# Designing a minibinder against a response regulator receiver protein

The target is a response regulator receiver protein from Puia.

Target sequence: MDINILAVGREAAILQVVERLINSHEGWHATIATTEQEAINAFKAKPYTIVFVCAGFSAQEEENLRQRLTQLDAAVVVTRHFGGGSGLLENEILGILATK

Starting binder sequence: SKLYRKMLYNMVSGQEDDLEELADSVPEKDRKIYKKLLKDLKKLLKMKNAKKVAKKYIKLFQKYIKKMKDPRVKRILSYYLESFKEFIKKMGSQ

Structure prediction before any mutation:
């Protein structure tokens, strides 16, 4: 089953790493957003299972985004991405999917 | 504690891999120092005392953030340092 994952942040280099890692996995599809409004626009355009909040967003911006996105889709998981390479990202995603 | 050690080394290794991928985007003025950071991170992965690795990791990033000239490189390294600190805090509470 294919899933859409949205990565939101202000550091393009970090977003590119996250995008590559997600897209390297069959069935996972990354979309990148660099602002809250861009993220909301992307979220309205198609369903997302996971939203990663990446570098450049504060804890308050993360919480604001979580509130807005969960109002649009109560099933979405919004979480902060802490880095750590492909093995840690894959485990984070698989762990989230296991809770569904 | 073997689980803690495994997760710590996976975190450090993963961040080192990310930083190595980003090396081509580092401005020339910081490249030599950035490569030293990567070498020092690889040395940390060879150490056997997990508590010392965690403390040295934090000191290492603080040192190199201060030495970098480019503000964007500083922000990226600061992001990885803060992510590591939160990881360690979470692991210490278990």
């Amino acid at each position: 089953m294919d899933i859409n994952i949205l990565a939101v942040g202000r550091e393009a280099a970090i977003l590119q790493v996250v995008e590559r890692l997600i897209n390297s996995h069959e069935g996972w599809h990354a979309t990148i957003a660099t602002t809250e409004q861009e993220a909301i626009n992307a979220f309205k355009a198609k369903p997302y299972t996971i939203v990663f909040v990446c570098a450049g967003f504060s804890a308050q911006e993360e919480e604001n985004l979580r509130q807005r996105l969960t109002q649009l889709d109560a099933a979405v998981v919004v979480t902060r991405h802490f880095g750590g390479g492909s093995g840690l990202l894959e485990n984070e995603i698989l762990g989230i999917l296991a809770t569904k | 504690s073997k689980l803690y050690r495994k997760m710590l080394y996976n975190m450090v290794s993963g961040q080192e891999d990310d930083l190595e991928e980003l090396a081509d985007s580092v401005p020339e003025k910081d490249r030599k120092i950035y490569k030293k950071l990567l070498k020092d991170l690889k040395k940390l992965l060879k150490m056997k005392n997990a508590k010392k690795v965690a403390k040295k990791y934090i000191k290492l990033f603080q040192k190199y953030i201060k030495k970098m000239k480019d503000p964007r490189v500083k922000r990226i390294l600061s992001y990885y340092l803060e992510s590591f600190k939160e990881f360690i805090k979470k692991m210490g509470s278990q």

Every structure and every effect described here comes from computed predictions, not from measurement.

1. S83L, in helix 4, yields a binder predicted to grip the target less firmly than the starting design. A small hydroxyl side chain becomes larger and nonpolar, but neither binder can be placed reliably on the target, so contacts offer no explanation. The starting sequence remains the working design, which changes only when a step improves on it.

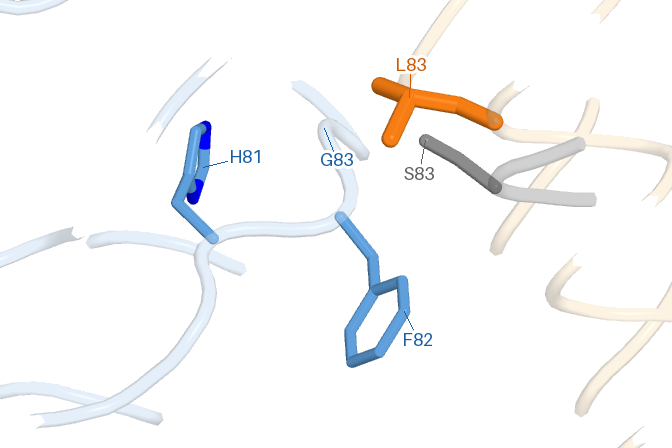
S83L beside target H81, F82 and G83, with the old side chain gray, the new one orange and target residues blue. Throughout, dashed lines are the polar contacts of just the one model drawn; the text counts only contacts that most of the models share.

2. The pair R75L and I76F is likely detrimental to binding, relative to the working design. Helix 4 loses a positive charge and gains an aromatic ring, and the binding mode stays uncertain.

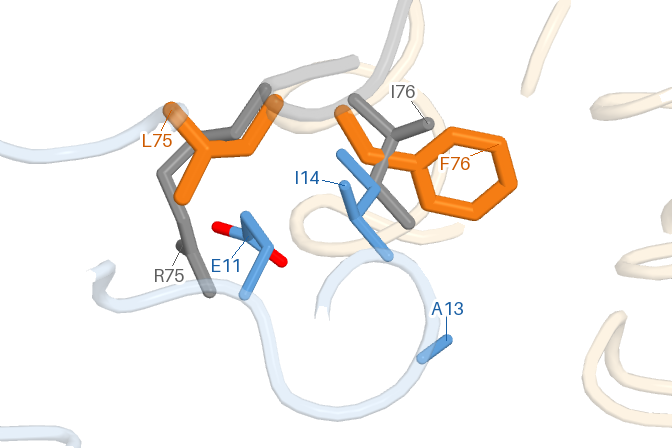
R75L and I76F with target E11, A13 and I14.

3. Under I76F alone, predicted binding is worse. Phenylalanine is thus unfavorable even with binder R75 intact, although there is no dependable geometry to show why.

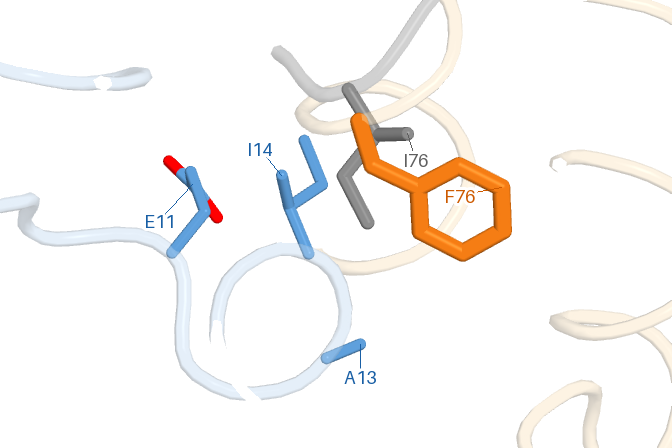
I76F with target E11, A13 and I14.

4. M11F and S25K, both in helix 1, bring predicted binding down. The complex remains ill defined, and the effects of the added ring and the added charge cannot be separated.

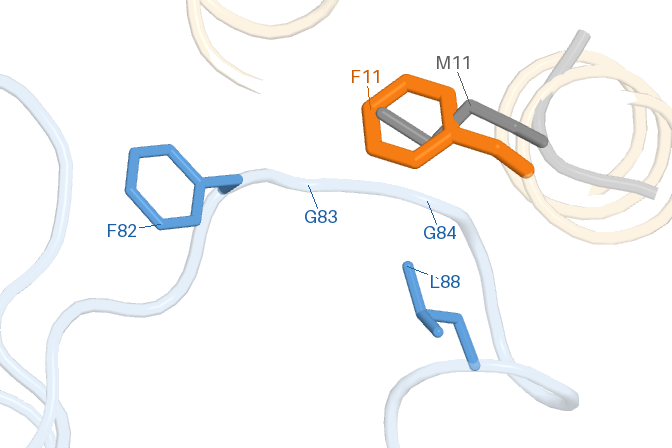
M11F with target F82, G83, G84 and L88.

5. If D18R is made in helix 1 and I76L in helix 4, binding is likely to be poorer. One replacement reverses a charge and the other moves a side-chain branch, but no trustworthy contacts implicate either.

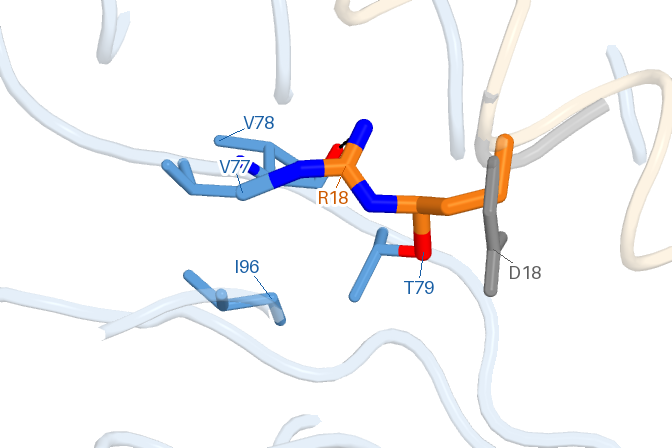
D18R with target V77, V78, T79 and I96, the old binder overlaid on the new pose.

6. R72F, in helix 4, yields a binder expected to hold the target less firmly. Trading a charged side chain for an aromatic one leaves the binder's placement unresolved.

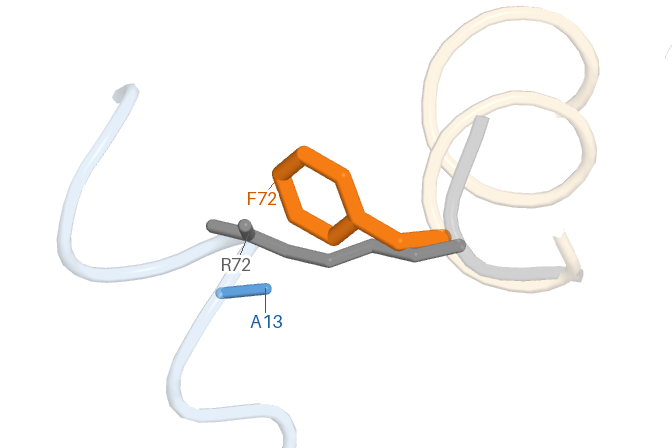
R72F with target A13, the old binder overlaid on the new pose.

7. The pair E21Q and E86L is likely beneficial for binding. A defined complex now emerges: Q21 in helix 1 rests against target I14 and V17, and L86 in helix 4 lies against target R80. Neutral glutamine plausibly suits a nonpolar patch better than glutamate does, and leucine can pack along an arginine's hydrocarbon stem. Neither can be credited alone, and both enter the working design.

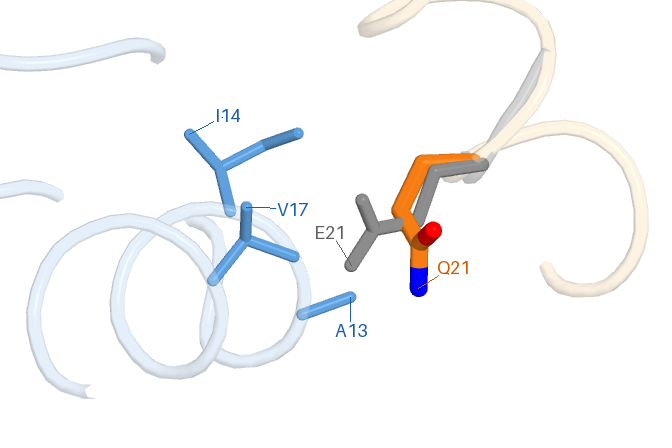
E21Q with target A13, I14 and V17, the old binder overlaid on the new pose.

8. Under L86F and F87T, modelled binding is worse. Beforehand, these helix 4 neighbors touch target R80 and F82, respectively; afterward, the binder has no reliable placement. Extra bulk at 86 or the loss of ring-to-ring packing at 87 could be responsible.

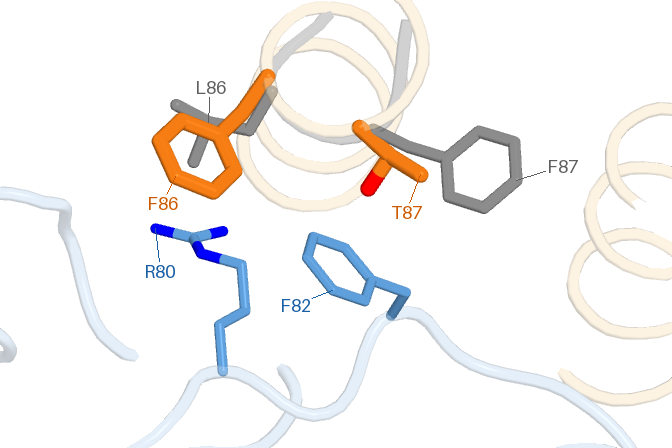
L86F and F87T with target R80 and F82, the variant overlaid on the earlier pose.

9. S83D on the binder sends predicted binding up. Serine hydrogen-bonds to target R80 and touches target F82, whereas aspartate forms a salt bridge with that arginine and meets target A55. The binder also shifts: its N10, L22 and Y79 reach target L88, A13 and R10, respectively, while its D18 and Q21 leave target I14. The gain may reflect both charge pairing and the new seating. D83 is carried forward.

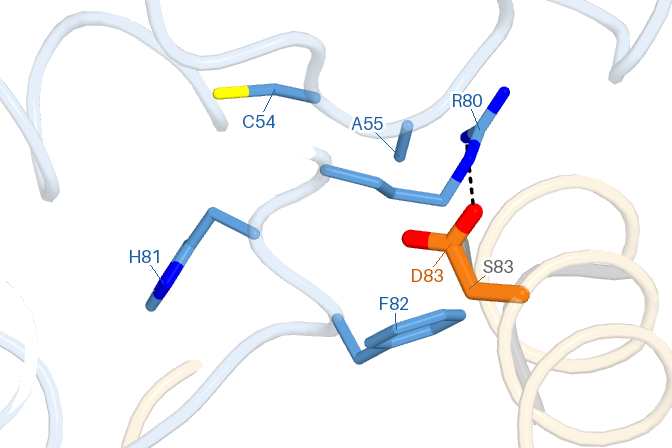
S83D with target A55, R80 and F82, the old binder overlaid on the new pose.

10. If Q15T is made in helix 1, binding is likely to be better. Glutamine hydrogen-bonds to the backbone of target F82, while threonine only grazes target G83 and G84. Binder M11 moves from target F82 to G84, and binder D18 and L22 gain target V17, although contacts with target R10 and A55 are lost elsewhere. The shorter side chain may let the helix settle in a way that outweighs the lost hydrogen bond. T15 is kept.

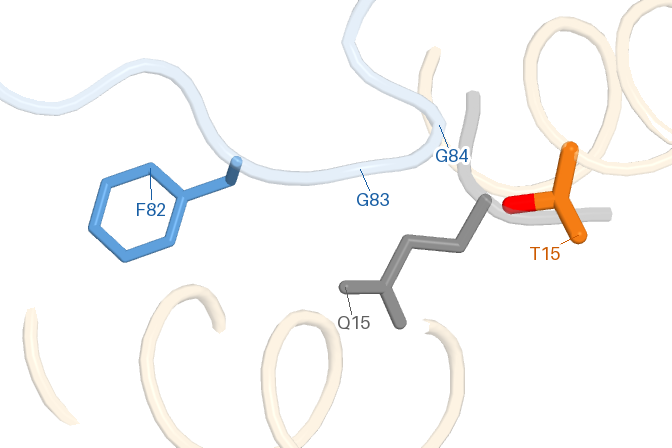
Q15T with target F82, G83 and G84.

11. D18S yields a binder predicted to grip far less firmly than the working design. From helix 1, aspartate touches target V17 and hydrogen-bonds to target S86 and the backbone of target G84. Serine merely rests against that glycine. It probably lacks the reach and the paired acceptor oxygens needed to secure this glycine-rich loop.

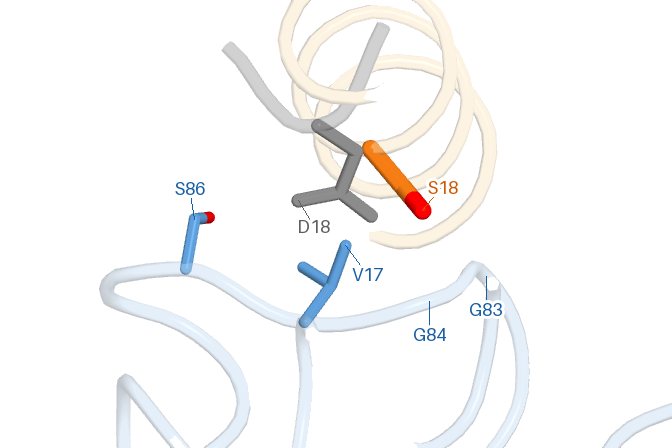
D18S with target V17, G83, G84 and S86.

12. D17E, in helix 1, is likely to be strongly detrimental to binding. Neither acid makes a lasting contact with the target, and the variant even gains contacts elsewhere, with target R10, R80 and F82. The contacts do not explain this result.

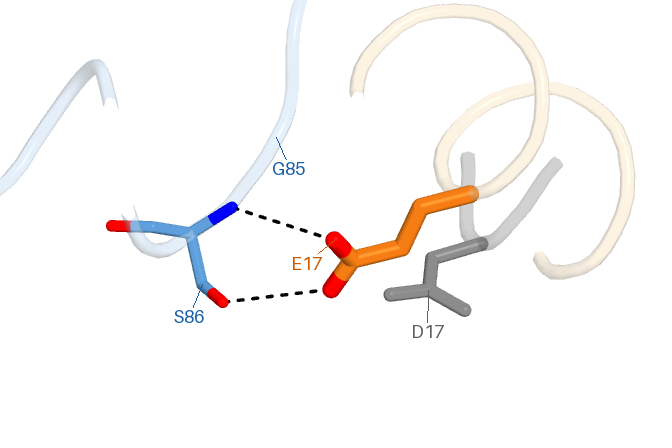
D17E with target G85 and S86.

13. Under Y79T and L86E, both in helix 4, predicted binding is worse. Tyrosine spans target E11, I14, A55 and G56, of which threonine retains only I14 and A55. Glutamate keeps the contact that leucine now makes with target F82 and adds a salt bridge to target R80. That ion pair seems insufficient to offset the lost ring, the cost of desolvating a charge, or both.

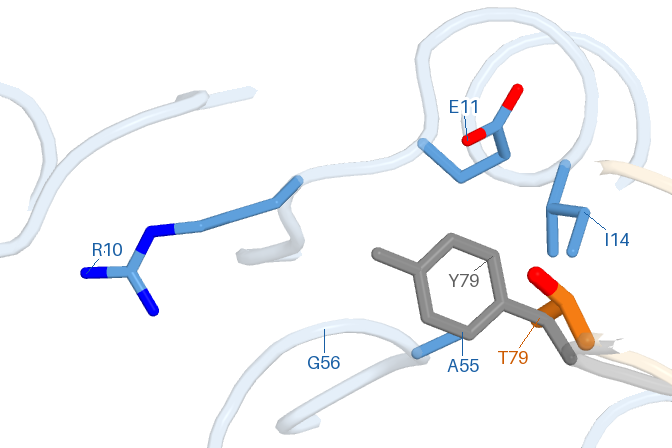
Y79T with target E11, I14, A55 and G56.

14. Y79F and F87L together bring predicted binding sharply down. Without its hydroxyl, the ring at 79 exchanges target A55 for R10, while leucine at 87 still touches target F82. Across the interface, binder D18 loses target V17 and its hydrogen bond to target S86. These conservative replacements in helix 4 may therefore unsettle helix 1, though their separate shares are unknown.

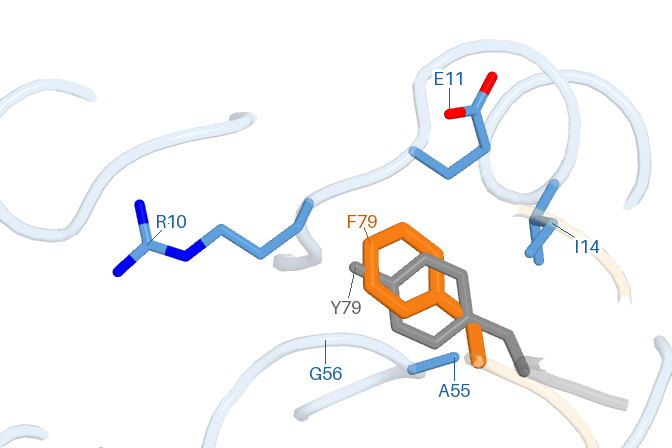
Y79F with target R10, E11, I14, A55 and G56.

15. If R75L is made, binding is likely to be far poorer. Arginine forms a salt bridge from helix 4 to target E11, which leucine scarcely reaches. The missing ion pair is the probable cause, since a shorter, nonpolar side chain offers a carboxylate little.

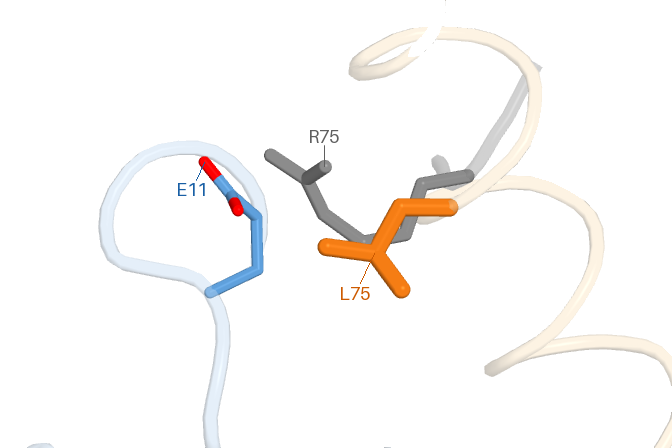
R75L with target E11.

16. S25K with L86E yields a binder expected to hold the target much less firmly. In helix 1, serine has no persistent target partner and lysine only brushes target Q16. At binder position 86, both side chains touch target F82, and this time glutamate forms no salt bridge. An unpaired charge beside that ring may be costly, but such modest contact changes leave the large loss poorly explained.

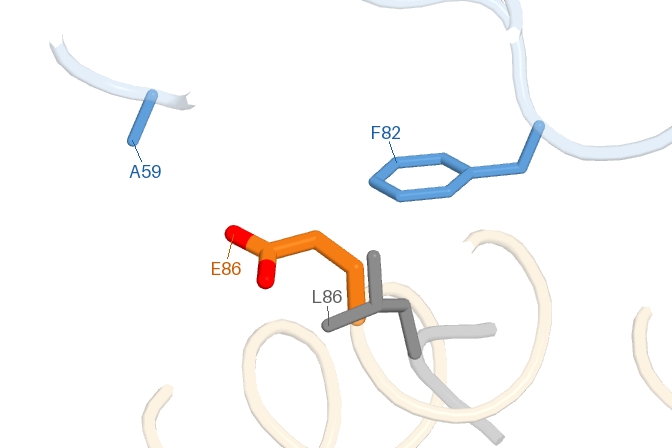
L86E with target A59 and F82.

17. D83Y is likely very detrimental to binding. In the working design, aspartate now lies against target F82 and G83 and hydrogen-bonds to the latter's backbone. With tyrosine, the complex is no longer well defined. Together with steps 1 and 9, this suggests that the position suits a compact, polar side chain.

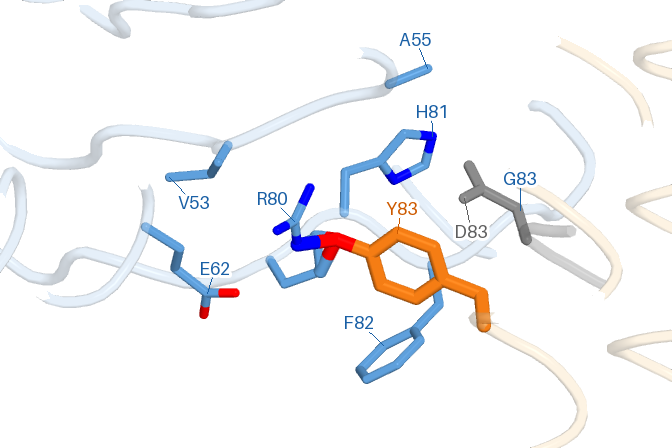
D83Y with target A55, R80, F82 and G83.

18. Under M11F and M91F, predicted binding is far better. In helix 1, M11 touches target G84 and L88, whereas F11 meets target F82 and G83. In helix 4, M91 has no stable target contact, whereas F91 also reaches target F82. Binder M7 gains target L88, N10 hydrogen-bonds to that leucine's backbone, and the backbone of binder G14 bonds to target S86. A few contacts lapse, including the bond from binder D18 to target G84. Two rings converging on target F82 plausibly bury it more fully. Neither replacement is tested alone, and M11F also belongs to the unfavorable pair of step 4, so the credit goes to the combination. Both are kept.

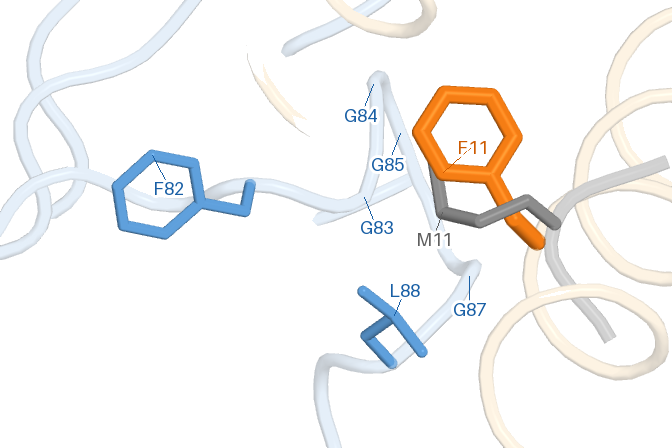
M11F with target F82, G83, G84 and L88.

The best design overall is that of step 18. It carries M11F, Q15T, E21Q, S83D, E86L and M91F, has a confidently modelled interface, and is predicted to bind far better than the starting design.

Final binder sequence: SKLYRKMLYNFVSGTEDDLEQLADSVPEKDRKIYKKLLKDLKKLLKMKNAKKVAKKYIKLFQKYIKKMKDPRVKRILSYYLEDFKLFIKKFGSQ

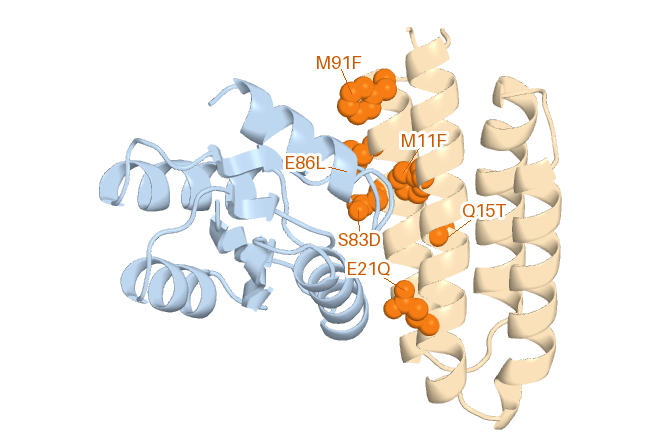
The final complex, with the target pale blue, the binder pale orange and side chains that differ from the start as orange spheres.

The predictions favor a binder that uses helices 1 and 4 to hold the target's glycine-rich loop, from F82 to L88. Phenylalanines at binder positions 11 and 91 meet target F82, while binder M7, N10 and F87 cover target L88. The intervening glycines and serine suit compact hydrogen-bond acceptors, supplied by aspartates at binder positions 18 and 83, and threonine is preferred to glutamine at 15.

Beside the loop, the predictions favor arginine at binder position 75 opposite target E11, and tyrosine at 79 across target E11, I14, A55 and G56. Binder L22, I76 and Y80 cover the nonpolar patch at target I14 and V17. Uncharged residues at binder positions 21 and 86 are favored as a pair, with Q21 ultimately hydrogen-bonding to target R20.

On the binder, the predictions argue against bulk at 83, shortening D18, lengthening D17 and removing the charge at 75. They also disfavor the tested combinations that replace Y79 or F87, or that return glutamate to 86.